A minibinder against a DUF3298 domain-containing protein

The target sequence is MWWLSVACASSQEITVSLVPALQQHSAALDAALRALRAGIQKDAKECASNASGMGAVAIYHADIRKTIETATLVALEVTGNSQCDGVHPSVYQYGIAYSIKDGKRLDLNAIYAVGRREDGSLFLTDTSVGSVMKEYTRVNAGRPQCLDPSAFNNDYFMSKAFTMSIWPDGSLELYFDVPYVEAACLPPIRLNADVVAHFKDEKKASMYGLP

The starting binder sequence is MKKYEFDFELIRKFLRKNFTIEELEEAVIFFYSSNNDSLVYDYLEKKIKEKKDKNKEKILEYIKKGRKEDDFLYDVVEVVNEVLEEKEKEEEEK

Predicted starting complex, target first:
């Protein structure tokens, strides 16, 4: 007996992780983390709506992961990928930090001064770009298409807005805002603690219990 | 000590008069989920420009000036949260 196919709910490949488990809690932090996840879920719903309007299947995956938790601060990374038109994939990746006490976002660049802020966005400087390019070259050693100096030069890297997160071992991860085709060459760039020391305000880091 | 002269009570009154609960919620969510403060400022400017209010241009001047300051966005979002909470409490009491 063959019935009509049950009208399939659009096959959606949507996952948005829970916020990570924390040892420190406050009502303000909990509200901030709910707002973080709600924003990601809203993006996923918009992805699903756009794909449906195009007769396509939405793909949207987001992972919210803790990079560090101290007595006063939580830092996270959000990473993921999407395809909201059935054709063009995207990646997204960013670091974000919150005060445990009042749930306010914290500017890690005020502690780890790797960037210069222009109109709310961070960009590498003449003093930081070399460290990033060194690590970029190392991670792309087997990818000659990523090492073309006419494309991947100082001006390229200094033109990219980024965010950051900090790991317990003292390494700093930089997340660049780039199109999908560039993201294949430019994953998050992790600067080791020895490099980070050149940019770290030791007093401020200690104040937050940061490495 | 203030780095700039901003009348946050004027901002509060403007938001309370002109923004819906949904617009206030969206601003809060966008702030806490965004990796780029300039996008949050652009959103706020767009929403403010849509309003009909005699203080619109003054509030837009505050945004333009304040987006050059480190803490202004956090201060504005705190006001947005306060107004949102007030409006939600009023709706629950109906």
């Amino acid at each position: 007996m063959w019935w009509l196919s049950v009208a399939c709910a659009s096959s959606q490949e949507i996952t948005v992780s829970l916020v990570p488990a924390l040892q420190q809690h406050s009502a303000a932090l909990d509200a901030a983390l709910r707002a973080l996840r709600a924003g990601i879920q809203k993006d996923a719903k918009e992805c699903a709506s756009n794909a449906s309007g195009m007769g396509a299947v939405a793909i949207y995956h987001a992972d919210i992961r803790k990079t560090i938790e101290t007595a006063t601060l939580v830092a996270l990374e959000v990473t993921g990928n999407s395809q909201c038109d059935g054709v063009h994939p995207s990646v997204y990746q960013y670091g974000i930090a919150y005060s445990i006490k009042d749930g306010k976002r914290l500017d890690l660049n005020a502690i780890y001064a790797v960037g210069r802020r222009e109109d709310g966005s961070l960009f590498l400087t003449d003093t930081s770009v070399g460290s990033v390019m060194k690590e970029y070259t190392r991670v792309n050693a087997g990818r000659p298409q990523c090492l073309d100096p006419s494309a991947f030069n100082n001006d390229y890297f200094m033109s990219k807005a980024f965010t950051m997160s900090i790991w317990p071992d003292g390494s700093l991860e930089l997340y660049f805002d780039v199109p999908y085709v560039e993201a294949a060459c430019l994953p998050p760039i992790r600067l080791n603690a020895d490099v980070v020391a050149h940019f770290k305000d030791e007093k401020k880091a200690s104040m937050y219990g940061l490495p | 000590m203030k780095k700039y002269e901003f009348d946050f009570e004027l901002i509060r009154k403007f938001l309370r008069k002109n923004f819906t609960i949904e617009e206030l919620e969206e601003a809060v969510i966008f702030f806490y989920s965004s990796n780029n403060d300039s996008l949050v400022y652009d959103y706020l400017e767009k929403k403010i420009k849509e309003k009909k209010d005699k203080n619109k241009e003054k509030i837009l001047e505050y945004i333009k000036k304040g987006r050059k300051e480190d803490d202004f966005l956090y201060d504005v979002v705190e006001v947005v949260n306060e107004v949102l909470e007030e409006k939600e409490k009023e709706e629950e009491e109906k």

The site takes in a target helix bearing A32, A35 and L36, a strand bearing Y94 and Y98, and two charged stretches, K104 to D107 and R116 to S121. The binder approaches with its second through fifth helices and their loops. All structures and binding effects here are computed, not measured. Mutations are always in the binder, and each design is compared with its parent sequence, the best so far.

1. We begin with S to T at position 33 and D to E at position 70. Binder S33 lies against target L36 and G39 and hydrogen-bonds with Y94, while binder D70 has no steady partner. With these mutations, the binder is predicted to bind far less avidly. No reliable complex emerges, and the contacts do not explain why such conservative changes cost so much.

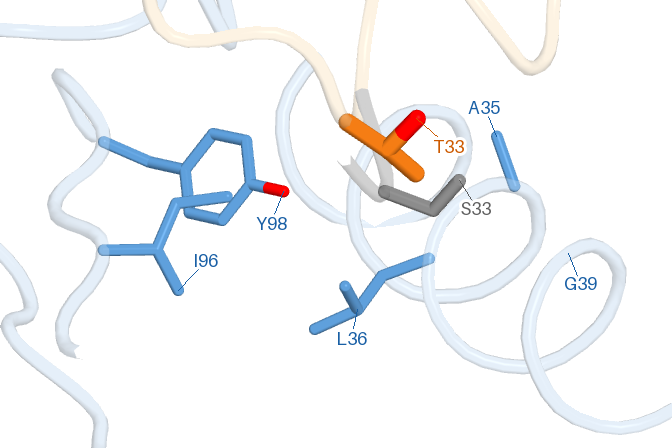
S to T at position 33 near target A35, L36 and G39, with the old side chain gray, the new one orange and target residues blue. Dashes in these pictures mark polar contacts in a single prediction; the discussion ignores those that don't recur across predictions.

2. Next come I to Y at position 29, which rests on target A38, and D to W at position 37, which pairs with target R105. The modeled changes appear to impair binding severely. The binder finds no convincing placement; exchanging a salt bridge for a bulky ring is one plausible cause.

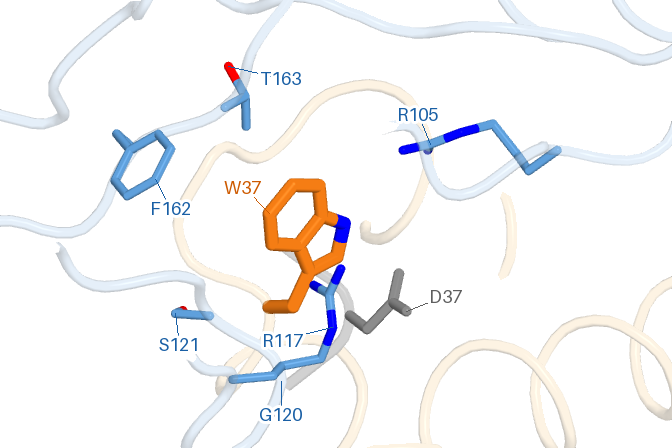
D to W at position 37, with target R105, R117 and G120.

3. Here we have I to R at position 29, again facing target A38, and S to A at position 34, which makes a backbone hydrogen bond with target R105. Predicted binding is greatly reduced, with no dependable pose. Arginine may sit poorly near target K42, though either mutation could be responsible.

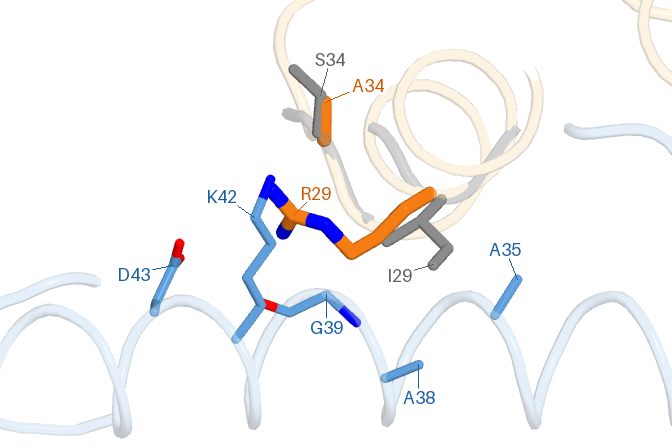
I to R at position 29 and S to A at position 34, overlaid on the parent's pose beside target A38, G39 and K42.

4. This design takes Y to W at position 32, nestled against target A32, A35 and Y98, and D to H at position 37, the partner of target R105. The binder is expected to bind much less avidly. Its position becomes uncertain, perhaps because tryptophan crowds the helix or histidine cannot replace the negative charge.

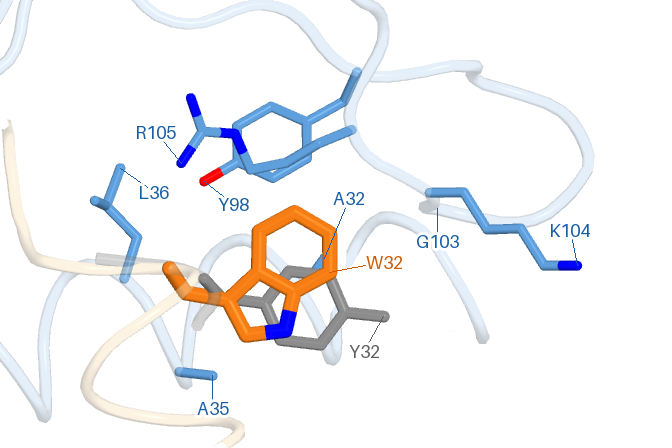
Y to W at position 32, with target A32, A35 and Y98.

5. Now come F to H at position 31, which leans on target R105, and N to Q at position 35, which touches target Y94 and T163. In the model, they enhance binding, and this becomes the parent sequence. Binder H31 adds a backbone hydrogen bond with R105 as S34 loses its own. The longer Q35 reaches target Y92 and bonds to the Q93 backbone, while binder Y41, R67 and D70 gain contacts with target R117 or D119. Either mutation, or both, may account for the gain.

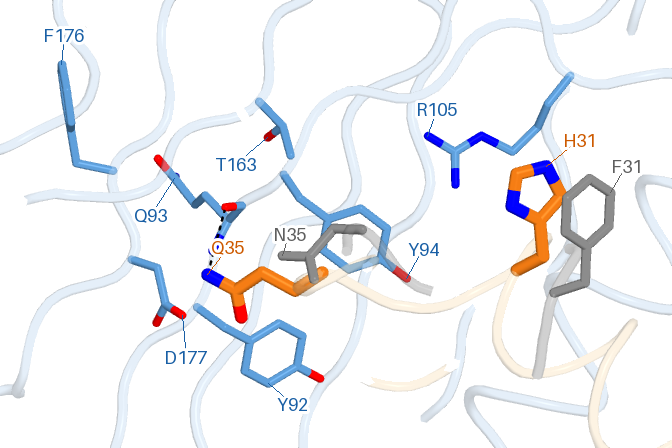
F to H at position 31 and N to Q at position 35, with target Y92, Q93, Y94 and R105.

6. We then make D to E at positions 37 and 70. In this parent, D37 bridges target R105 and R117, and D70 hydrogen-bonds to the R117 backbone. Predicted binding is enhanced, and both mutations carry forward. E37 keeps the R105 salt bridge and also packs against that arginine, E70 rests on R117 without the hydrogen bond, and binder S34 regains its bond. Longer acids may fit these arginines better, although several polar contacts are lost.

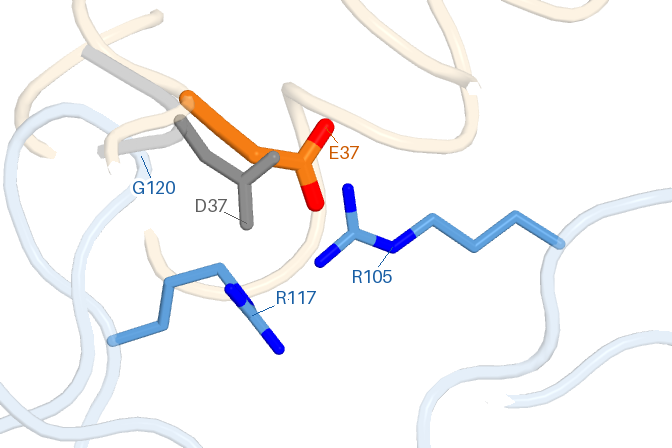
D to E at position 37, with target R105, R117 and G120.

7. The mutations are Y to L at position 32, which touches target A35, Y98, K104 and R105, and S to T at position 33, beside target L36 and G39. The binder is predicted to bind more avidly, and this is the new parent sequence. L32 packs against target A32, Y98 and K104, retaining the backbone bond with Y98, while T33 meets target A35 and L36. Compact branched side chains may suit this nonpolar patch. T33 and E70 fared poorly together in design 1, so context evidently matters.

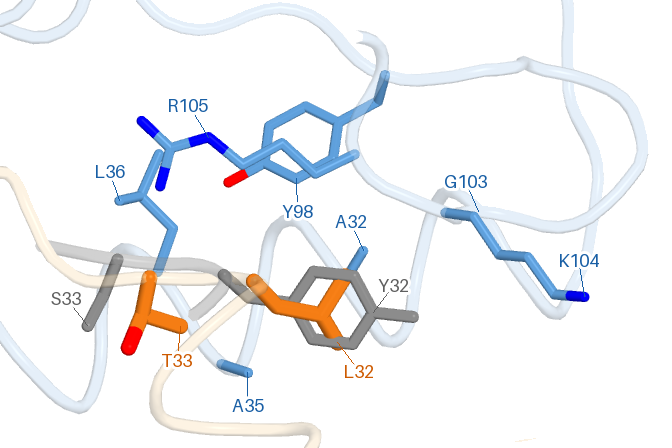
Y to L at position 32 and S to T at position 33, with target A32, A35, L36 and Y98.

8. Next are Q to L at position 35, which bonds to the target Q93 backbone, and Y to W at position 74, which covers target R105, L106 and D107. Modeled binding is severely impaired. L35 still touches target Y94 but cannot make the hydrogen bond. W74 reaches target R117, and binder E37 loses its salt bridge there, suggesting that the larger ring disturbs its neighbors.

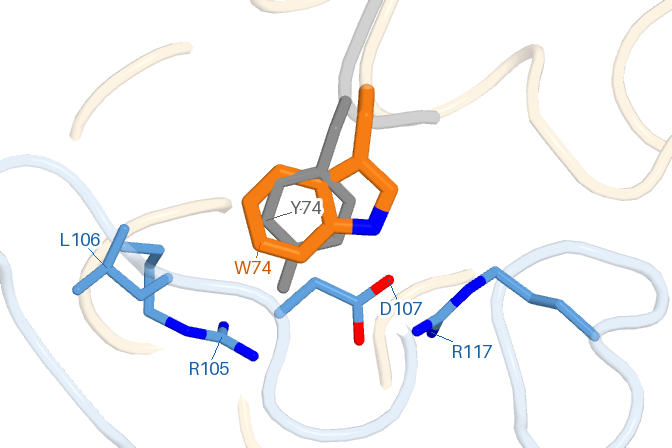
Y to W at position 74, with target R105, L106, D107 and R117.

9. This design has R to K at position 67, which grips target D119 by a salt bridge and a backbone bond, and Y to R at position 74, over target R105 to D107. Predicted binding falls sharply, and no trustworthy complex forms. Lysine preserves the charge but not arginine's geometry, and R74 might be repelled by target R105.

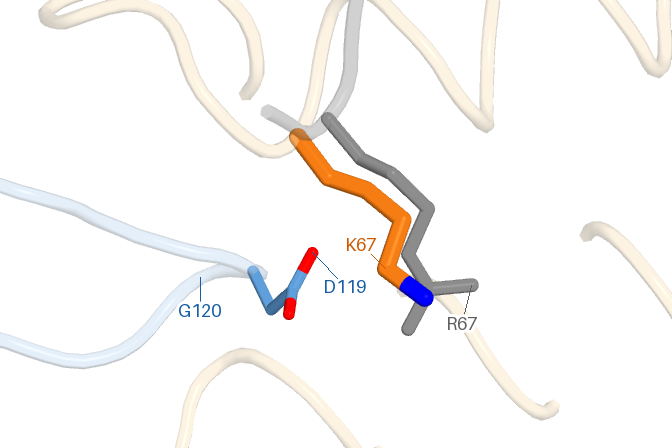
R to K at position 67, with target D119 and G120.

10. Here we make L to I at position 32, against target A32, Y98 and K104, and E to Q at position 78, which pairs with K104. The binder is expected to bind much as before, so the parent stays. I32 packs less widely but keeps its backbone bond. Q78 only grazes K104, but binder E85 takes over the salt bridge, possibly compensating.

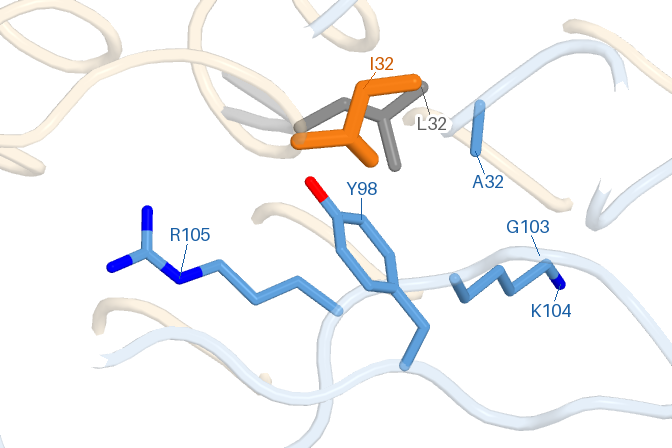
L to I at position 32, with target A32, Y98 and K104.

11. Now we take H to D at position 31 and Y to H at position 74, both of which lie against target R105. The pair appears in the model to impair binding greatly. D31 gains a salt bridge with R105, but H74 has no lasting contact, and binder Y41 and L73 lose packing. The added charge pair apparently cannot offset the lost surface.

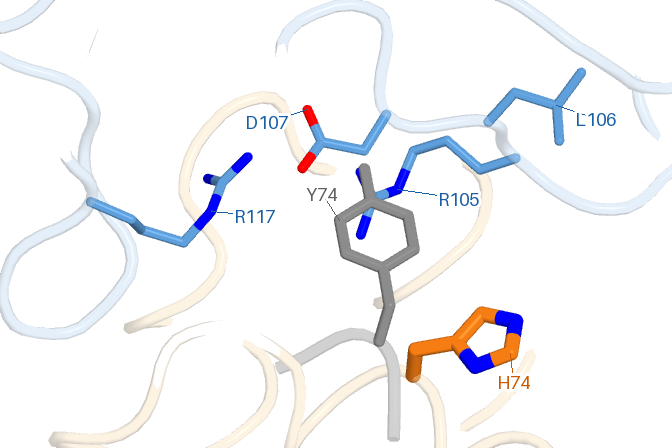
Y to H at position 74, with target R105, L106 and D107.

12. The mutations are H to W at position 31, on target R105, and T to L at position 33, on target A35 and L36. Predicted binding is much reduced. No pose is well supported; both replacements are larger and may overfill this close approach.

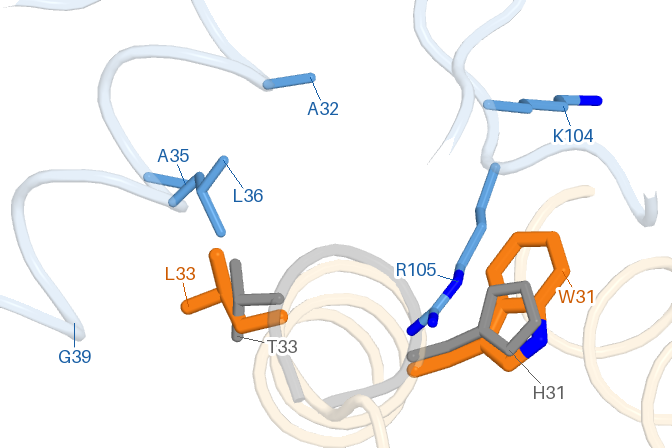
H to W at position 31 and T to L at position 33, overlaid on the parent's pose beside target A35, L36 and R105.

13. Next come S to N at position 38, which just brushes target D119 and G120, and Y to S at position 41, which packs against both. The binder is expected to bind far less avidly. It has no settled position, plausibly because serine cannot cover the loop as the ring does, though N38 may contribute.

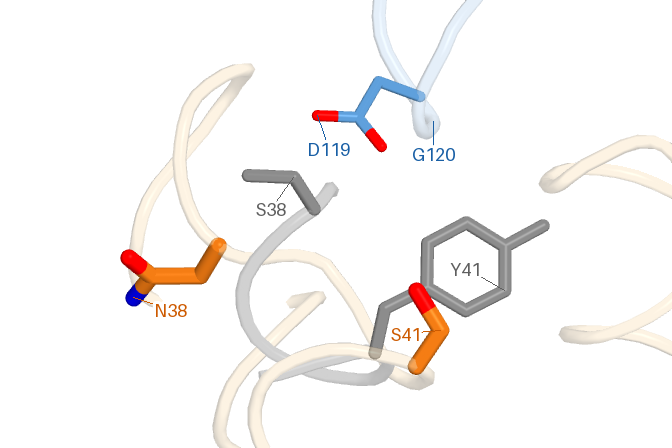
S to N at position 38 and Y to S at position 41, overlaid on the parent's pose beside target D119 and G120.

14. This design combines L to Y at position 32, beside target Y98, with R to E at position 67, opposite target D119. Modeled binding suffers badly, and no credible complex remains. Earlier parents accommodated Y32, so suspicion falls on placing an acid against D119.

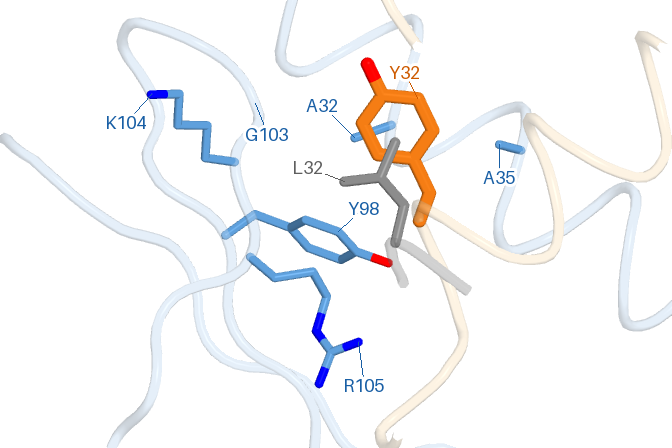
L to Y at position 32, with target A32, A35, Y98 and K104.

15. Here we have Q to F at position 35, against target Q93 and Y94, and Y to D at position 74, against target R105 to D107. Predicted binding is greatly reduced, without a reliable pose. Phenylalanine cannot supply glutamine's hydrogen bond, and aspartate gives up the ring while bringing like charge near target D107; either could matter.

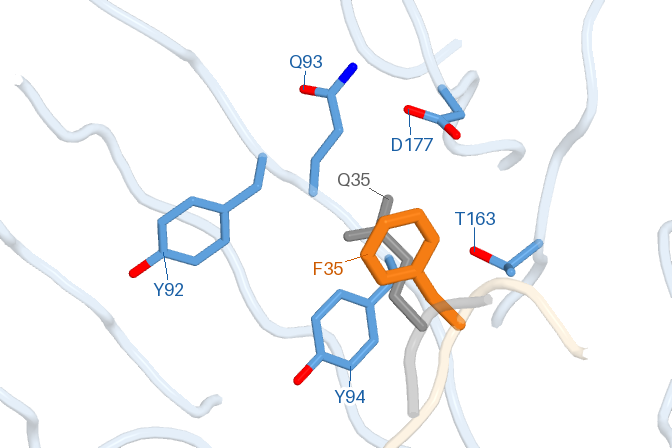
Q to F at position 35, with target Y92, Q93 and Y94.

16. We make L to I at position 32, against target A32, Y98 and K104, and L to A at position 73, against target R117 and G120. The binder is predicted to bind much less avidly. I32 behaves as in design 10, whereas A73 loses contact and binder E37 no longer bridges R117. Since I32 was tolerated there, shortening L73 is the likelier cause.

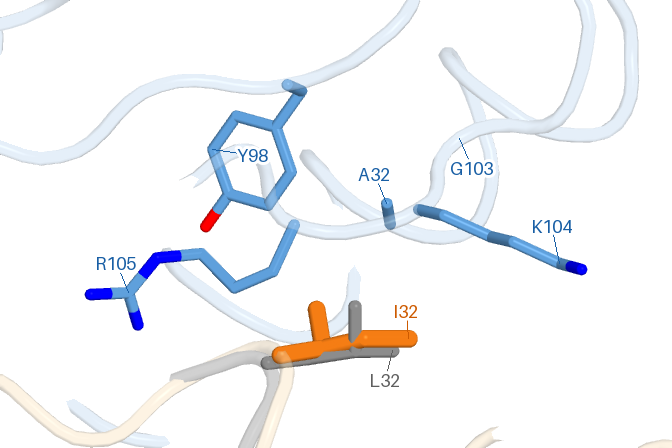
L to I at position 32, with target A32, Y98 and K104.

Design 7 is the best overall and is predicted to bind far better than the start, with a confidently modeled interface. It carries H31, L32, T33, Q35, E37 and E70, and its sequence is MKKYEFDFELIRKFLRKNFTIEELEEAVIFHLTSQNESLVYDYLEKKIKEKKDKNKEKILEYIKKGRKEEDFLYDVVEVVNEVLEEKEKEEEEK

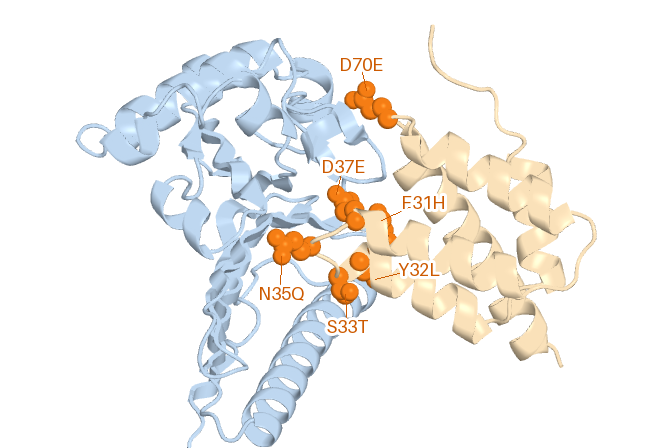
The final complex, with the target pale blue, the binder pale orange and the side chains that differ from the start as orange spheres.

The predictions favor a close fit along binder positions 31 to 35: histidine against target R105, a medium aliphatic residue at 32 beside target Y98, a small one such as threonine at 33, and glutamine at 35 reaching the target Q93 backbone. They favor glutamates at 37 and 70 near the target's arginines, arginine at 67 for target D119, and an acid within reach of target K104. Binder Y41, L73 and Y74 supply packing against the two charged stretches.

The models disfavor designs that add bulky rings at 31, 32, 35 or 37, shrink 41 or 73, replace Y74, or set like charges face to face. Because every design changes two residues, these preferences for individual positions remain inferences.